User: The target is RNA 2',3'-cyclic phosphodiesterase from a Planctomycetota bacterium.

Target sequence: MRHHRRLLQRRSLQHRTPPPAHHRRPDRSRPTVRRHATRAARGIRVRTFIAIALSDEIRTRLAAAQERLRAANCPVKWVKPDLMHVTLRFLGEIQEPAIPDIERTLASAAHGVRPFQVTVAGLGAFPERGAPRVLWAGLSDNGSLALLNRRIEDSLSQLGFAPQDRPFSPHLTLGRVKDPRRAHALRRLLDKHASATFGSCTIEELLLILSVVSPAGPTYTPLRRQRL

Starting minibinder: MDEADEISDFYYMALYQLVENSPGLSSSEREELFEEIDEVWDEFWELTEDDFDNDDEEDFVIDNMDEFYENFKARIQ

Co-folded model of the target and the binder:
């Protein structure tokens, strides 16, 4: 729990004394209940998100692009190619009995949406000016991703999920810059390869994906598939 | 990339967009707000740098990013 304690306390506030030993209860003000309940007491909870998959060919080409960008010798936390996908909506922890409701959400969102092409092209960074922090590949489609996201949001609202106020802006993160001050060569490589292409694939299904977090990283398992 | 990493990137971009699109901010006010965002997100990105041990740790970080985003949005609107 020392890692958890560091997350709860800022540098300036981390000099606060941990709870006294005679009152050794962890801080339970956090919304998660897993630390203090058995699976039988809460039901089975699963961490999930709704996404579309990219083809292996696109992921291979994105991995090659990451390799070329490594030549800048800038510290970057690179996204593992096997984990690359386009997230439509994070669901967080849900109870397993809620999965049929999510399946209906996927079906409702997919209604009337035909299979569509997604094109992956372009390299860039955010912010667009100044020191780069988030490295991305461009993603384009015929508007179906935004439509699917909006329909999923509407259905989840009817199920009582809190709305996501942040904008939906689909793109593919390649990595996060750890030291923006050392990124001048990286910016030049991004500019040089700004028009790179990584291919297209046809999106034929929505996925409900189970995410399991561990010290070795997340693993993703499709729980449900909804055809378009 | 785990959920916290992806959400952190989304919030970072969304916060910048809130500042860029807010009417009535001077150039120096925008710069101060960008600096605040960068300082706070450097801390969040330190927390997400290594993979999380469990869902509770990840949820805690996500909850703090959500809270910052909502409080910041309310401040500048």
């Amino acid at each position: 729990m020392r890692h958890h304690r560091r997350l709860l306390q800022r540098r300036s506030l981390q000099h606060r004394t941990p709870p006294p030993a005679h009152h050794r209860r962890p801080d339970r003000s956090r919304p998660t209940v897993r630390r203090h309940a058995t699976r039988a007491a809460r039901g089975i909870r699963v961490r999930t998100f709704i996404a579309i998959a990219l083809s292996d060919e696109i992921r291979t080409r994105l991995a090659a692009a990451q390799e070329r960008l490594r030549a800048a010798n800038c510290p970057v936390k690179w996204v593992k190619p096997d984990l690359m996908h386009v997230t439509l909506r994070f669901l967080g922890e849900i109870q397993e009995p809620a999965i049929p409701d999510i399946e209906r959400t996927l079906a409702s969102a997919a209604h009337g949406v035909r299979p569509f092409q997604v094109t992956v092209a372009g390299l860039g960074a955010f912010p667009e000016r100044g020191a780069p922090r988030v490295l991305w590949a461009g993603l384009s489609d015929n508007g179906s991703l935004a439509l699917l996201n909006r329909r999923i949001e509407d259905s989840l609202s009817q199920l009582g999920f809190a709305p996501q106020d942040r904008p939906f802006s689909p793109h593919l993160t390649l990595g996060r810059v750890k030291d923006p001050r050392r990124a001048h060569a990286l910016r030049r490589l991004l500019d040089k390869h700004a028009s790179a292409t990584f291919g297209s694939c046809t999106i034929e299904e929505l996925l409900l994906i189970l995410s399991v977090v561990s010290p070795a990283g997340p693993t993703y398992t499709p729980l449900r598939r909804q055809r378009l | 990339m785990d959920e916290a990493d992806e959400i952190s990137d989304f919030y970072y971009m969304a916060l910048y967009q809130l500042v860029e699109n807010s009417p009535g901010l001077s150039s120096s006010e925008r710069e101060e707000l960008f600096e605040e965002i960068d300082e706070v997100w450097d801390e969040f990105w330190e927390l997400t740098e290594d993979d999380f041990d469990n869902d509770d740790e990840e949820d805690f970080v996500i909850d703090n990013m959500d809270e910052f985003y909502e409080n910041f949005k309310a401040r500048i609107q």

Advisor: All structures and binding effects here are computational predictions, not experimental measurements.

User: The first trial is F44V+D66G. Binder F44, in helix 2, grazes target R10, and D66, in helix 3, grazes target R166. What happens?

Advisor: Predicted affinity is about the same, so the starting design remains the reference. The pose shifts and neither new residue holds a contact, suggesting those light touches matter little.

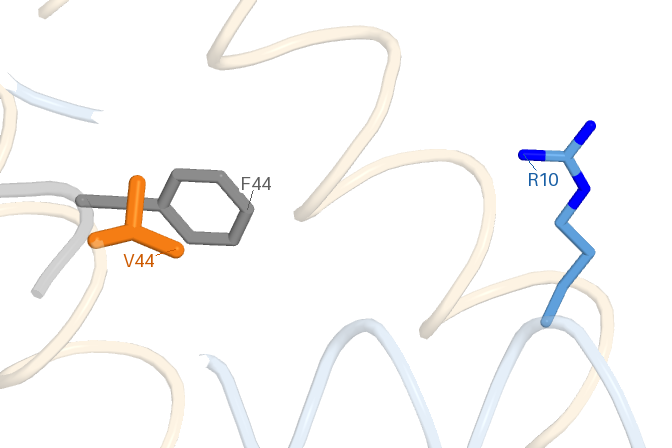
F44V near target R10, with old side chains gray, new ones orange and target residues blue. Only one of the repeated predictions is pictured each time, with dashes for its possible hydrogen bonds; the text goes by what most predictions agree on, which may be fewer bonds.

User: What about F10E, in helix 1? Binder F10 rests against target H171.

Advisor: It is predicted to improve binding and becomes the reference. E10 still meets H171, and also lies against target R166, forming a salt bridge. A carboxylate probably suits this basic neighborhood better than a phenyl ring.

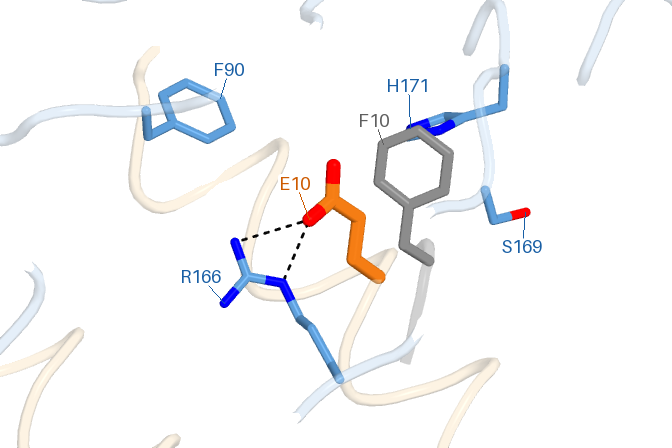
F10E with target F90, R166, S169 and H171.

User: And E32R? This helix 2 position has no lasting target contact.

Advisor: Predicted binding is essentially unchanged, and the reference stays. R32 makes no lasting contact either, which may be why reversing the charge is tolerated.

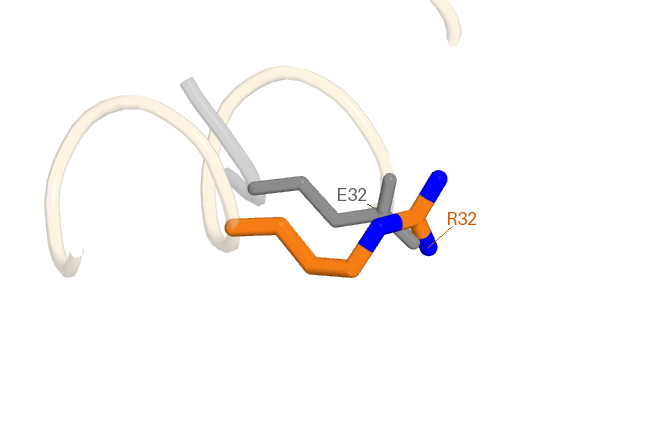
E32R, with no target residue close enough to show.

User: Next is L47D+F52Y. Binder L47, in helix 2, leans on target L7, while loop residue F52 brushes target V213 and S214.

Advisor: The model sees no real difference, so neither is kept. D47 only skims target R24, and Y52 adds a faint touch on target P215. Both positions seem peripheral.

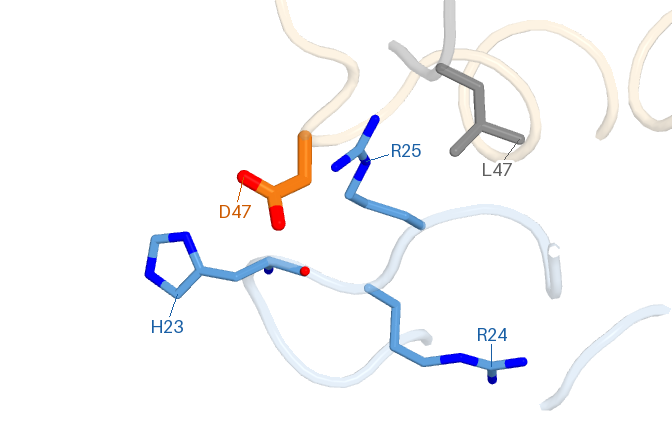
L47D near target H23, R24 and R25, with the old binder overlaid on the new pose.

User: How does F68M+N71D fare? Neither helix 3 residue steadily touches the target.

Advisor: It is a predicted loss and is dropped. The new residues also lack steady contacts, but the pose shifts and binder Y12 loses its hydrogen bond to target R133. The cause may be indirect, and the mutations cannot be separated.

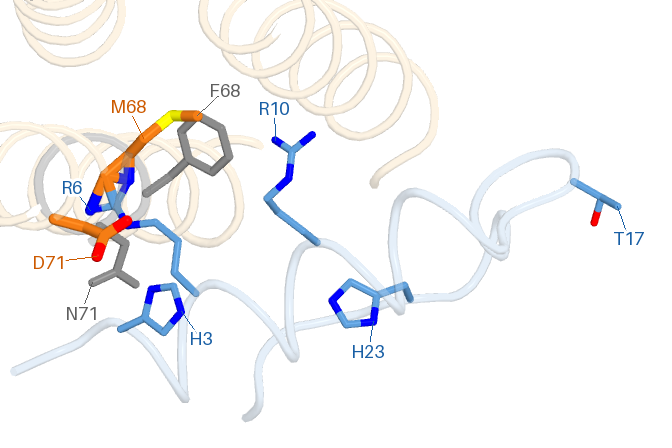
F68M+N71D with target H3, R6, R10, T17 and H23.

User: What about I7L+F52L? Binder I7, in helix 1, sits against target F90 and R166, and F52 grazes target V213 and S214.

Advisor: Predicted affinity holds level, and the reference stands. L7 keeps F90 but loses R166, while L52 grazes the same residues as before. Leucine seems an adequate hydrophobic partner for F90.

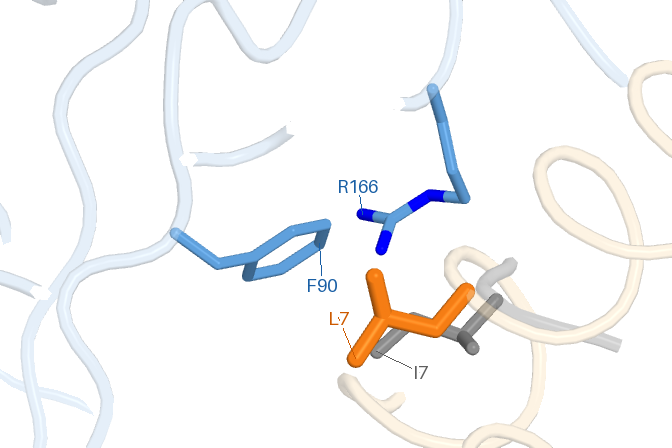
I7L with target F90 and R166.

User: And D2A, in the binder's opening loop? D2 just reaches target P218.

Advisor: The prediction hardly moves, so D2 stays. Alanine makes the same light contact, suggesting the charge contributes little.

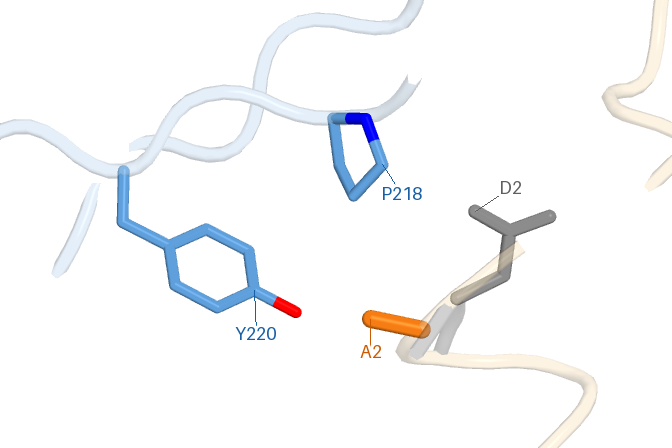
D2A with target P218 and Y220.

User: Now E39R+W45L, both in helix 2. Binder E39 has no stable contact, while W45 lies against target R133, V134 and R176.

Advisor: This design is more likely to bind, by the model, and becomes the reference. R39 makes no stable contact, and L45 keeps both arginines but leaves V134. Binder E6 and D9 gain hydrogen bonds to target H85 and T173, respectively. The smaller leucine may let helix 1 settle better, though neither mutation is tested alone.

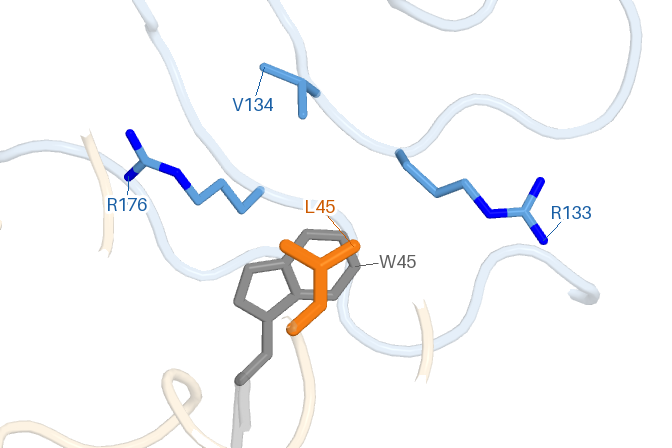
W45L with target R133, V134 and R176.

User: What does E32R do on this reference, where binder E32 still has no steady contact?

Advisor: It is again neutral in the prediction and is left out. R32 likewise finds no partner on the target.

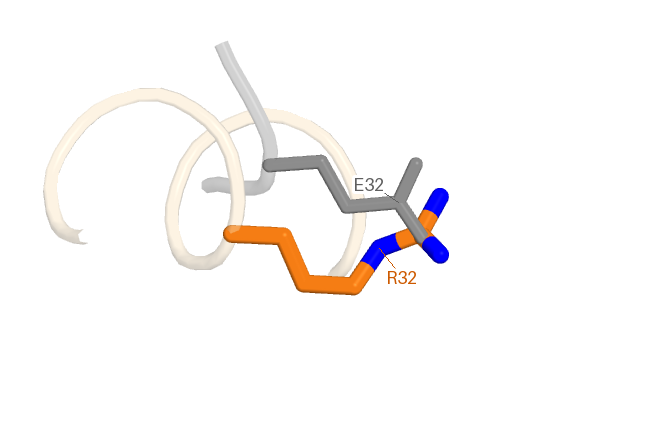
E32R, with no target residue within drawing range.

User: And D50Y? Binder D50, in the loop after helix 2, lightly touches target K77.

Advisor: Predicted affinity is far lower, so D50 stays. Y50 only brushes target P18, and the shifted binder loses hydrogen bonds from D5 to target R176 and from E6 to target H85. Swapping a small acid for a bulky ring may disturb the loop and unseat helix 1.

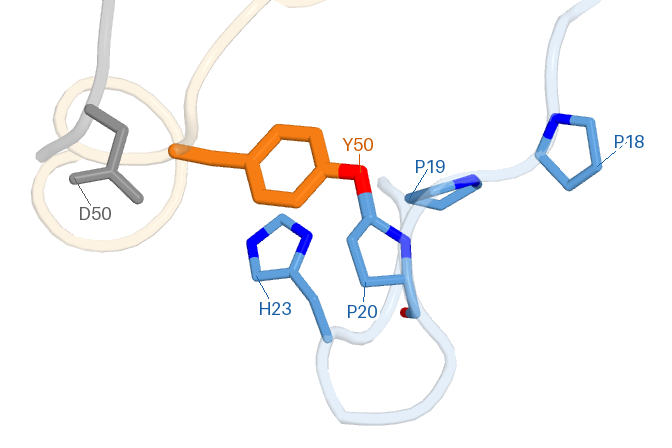
D50Y near target P18, P19, P20 and H23, with the old binder overlaid on the new pose.

User: Next is E32R+F68L. Neither binder residue keeps a target contact.

Advisor: The pair is predicted to impair binding and is discarded. Neither replacement gains a steady contact, and binder L45 leaves target R133. Since E32R alone is neutral, suspicion falls on F68L. Both variants replacing F68 fare worse, so its ring may support the binder's fold.

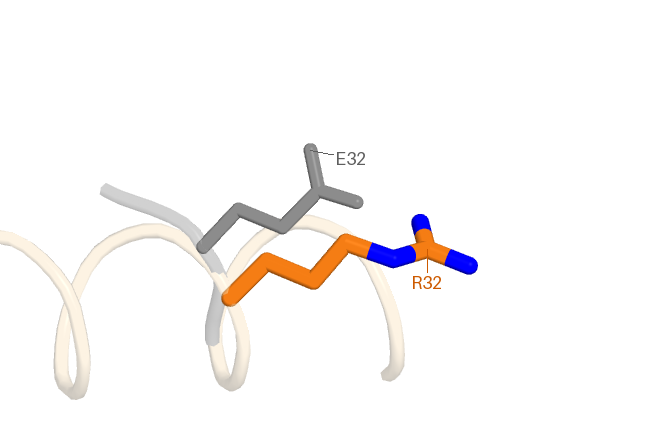
E32R, with no target residue near enough to appear.

User: What about Y11A+E32R? Binder Y11, in helix 1, lies against target R166 and hydrogen-bonds to it, while E32 has no regular partner.

Advisor: This one is less likely to bind, by the model, and is not kept. R32 remains unpartnered. A11 touches R166 but loses the hydrogen bond, and binder E10 loses its salt bridge there too. Tyrosine probably helps hold that arginine in place.

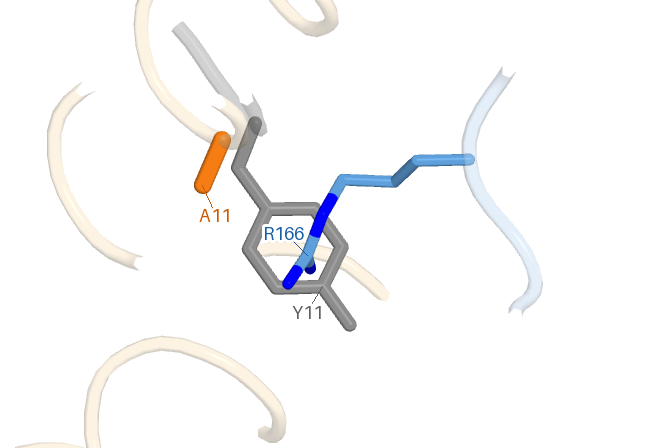
Y11A with target R166.

User: And F52I+D63E? Binder F52 skims target V213 and S214, and D63, in helix 3, has no lasting contact.

Advisor: Predicted binding stays similar, leaving the reference in place. I52 grazes V213, and E63 grazes target V33. Such marginal contacts seem to add little.

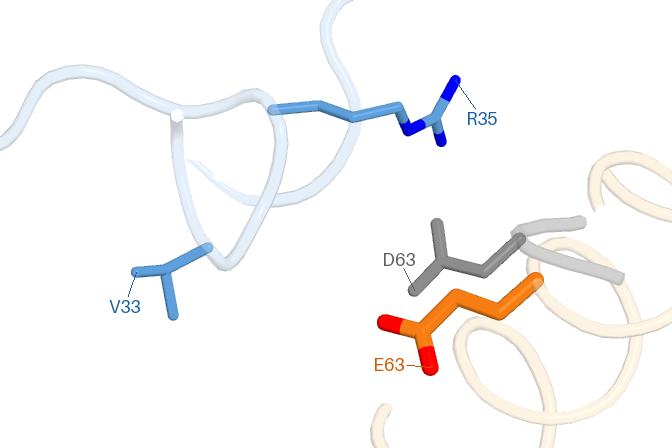
D63E with target V33 and R35.

User: How about D5E, in helix 1? Binder D5 forms salt bridges with target K77 and R176, and also packs against R176 and shares a backbone hydrogen bond with it.

Advisor: There is no clear predicted change, so D5 remains. E5 loses the hydrogen bond but keeps both salt bridges, suggesting charge matters more here than length.

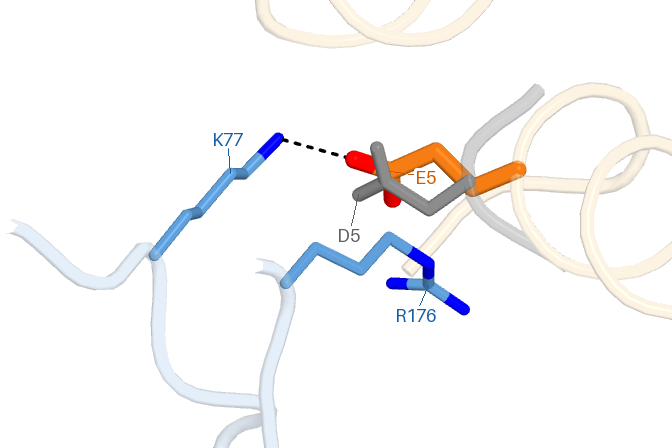
D5E with target K77 and R176.

User: Next is F44H+Y69E. Binder F44 has no steady contact in this reference, while Y69, in helix 3, rests on target R166.

Advisor: That is a large predicted loss, and the pair is dropped. The binder adopts a different pose, with H44 against target L13 and E69 brushing target R6. Losing the R166 contact or weakening the binder's own packing could be responsible, but neither mutation is isolated.

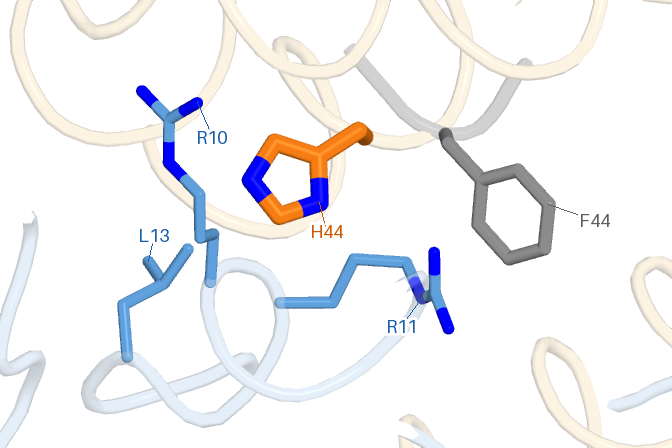
F44H near target R10, R11 and L13, with the old binder overlaid on the new pose.

User: And D5E+V40L? Binder D5 pairs with target K77 and R176, while V40, in helix 2, has no persistent contact.

Advisor: Predicted affinity is much lower, so the reference holds. E5 keeps both salt bridges and L40 has no steady contact, but binder L45 leaves target R133. D5E alone is neutral, which points to V40L or the combination. The larger leucine might crowd the binder's helices.

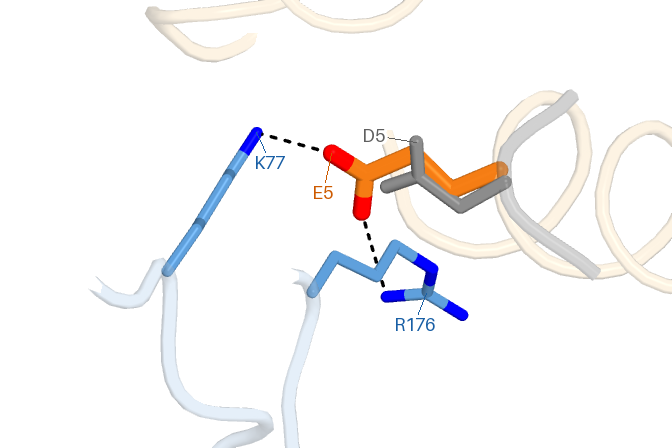
D5E alongside target K77 and R176.

User: What about E6Q+Y12H, both in helix 1? Binder E6 hydrogen-bonds to target H85 and T87 and touches F90. Y12 nestles against target F126, P127, R133 and V134.

Advisor: The pair is predicted to impair binding severely and is set aside. The model cannot place the binder reliably, so there are no new contacts to interpret. Removing E6's charge, shrinking Y12's ring, or both could explain it.

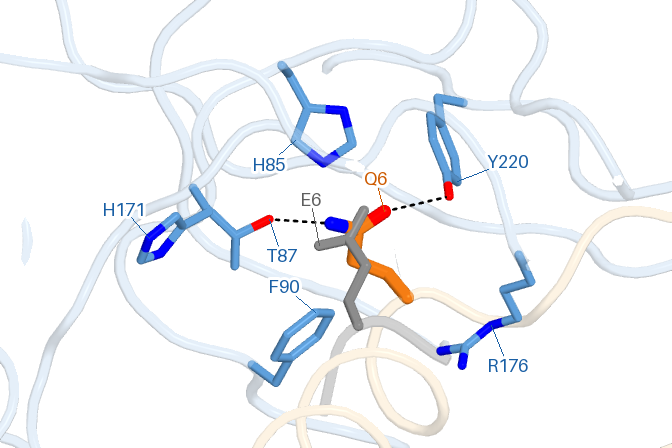
E6Q with target H85, T87, F90, H171, R176 and Y220.

User: Which design is best overall?

Advisor: The reference carrying F10E+E39R+W45L, a large predicted gain over the start, with a confidently modelled interface.

Final sequence: MDEADEISDEYYMALYQLVENSPGLSSSEREELFEEIDRVWDEFLELTEDDFDNDDEEDFVIDNMDEFYENFKARIQ

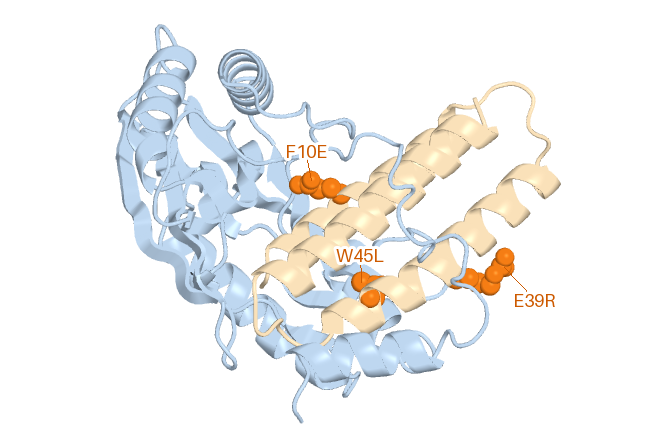
The final complex, with the target pale blue, the binder pale orange and changed side chains as orange spheres.

User: What does this target want from a binder?

Advisor: The predictions favor an acidic helix 1 facing the target's basic and polar groups. Binder position 5 takes either acid against K77 and R176, D9 meets T173 and R176, E6 meets H85 and T87, and E10 pairs with R166. Binder E3, E58 and D59 add salt bridges to target R47, though these go untested.

Between the charges, the model favors aromatic and hydrophobic packing: binder Y11 and Y69 on target R166, Y12 and Y16 on target F126 and P127, isoleucine or leucine at 7 on target F90, and L45 along target R133 and R176. Binder positions 2, 32 and 52 look tolerant.

The predictions argue against tyrosine at binder position 50, alanine at 11, and the pairs E6Q+Y12H and F44H+Y69E. They also favor keeping binder V40 and F68, which may shape the interface without steadily touching the target.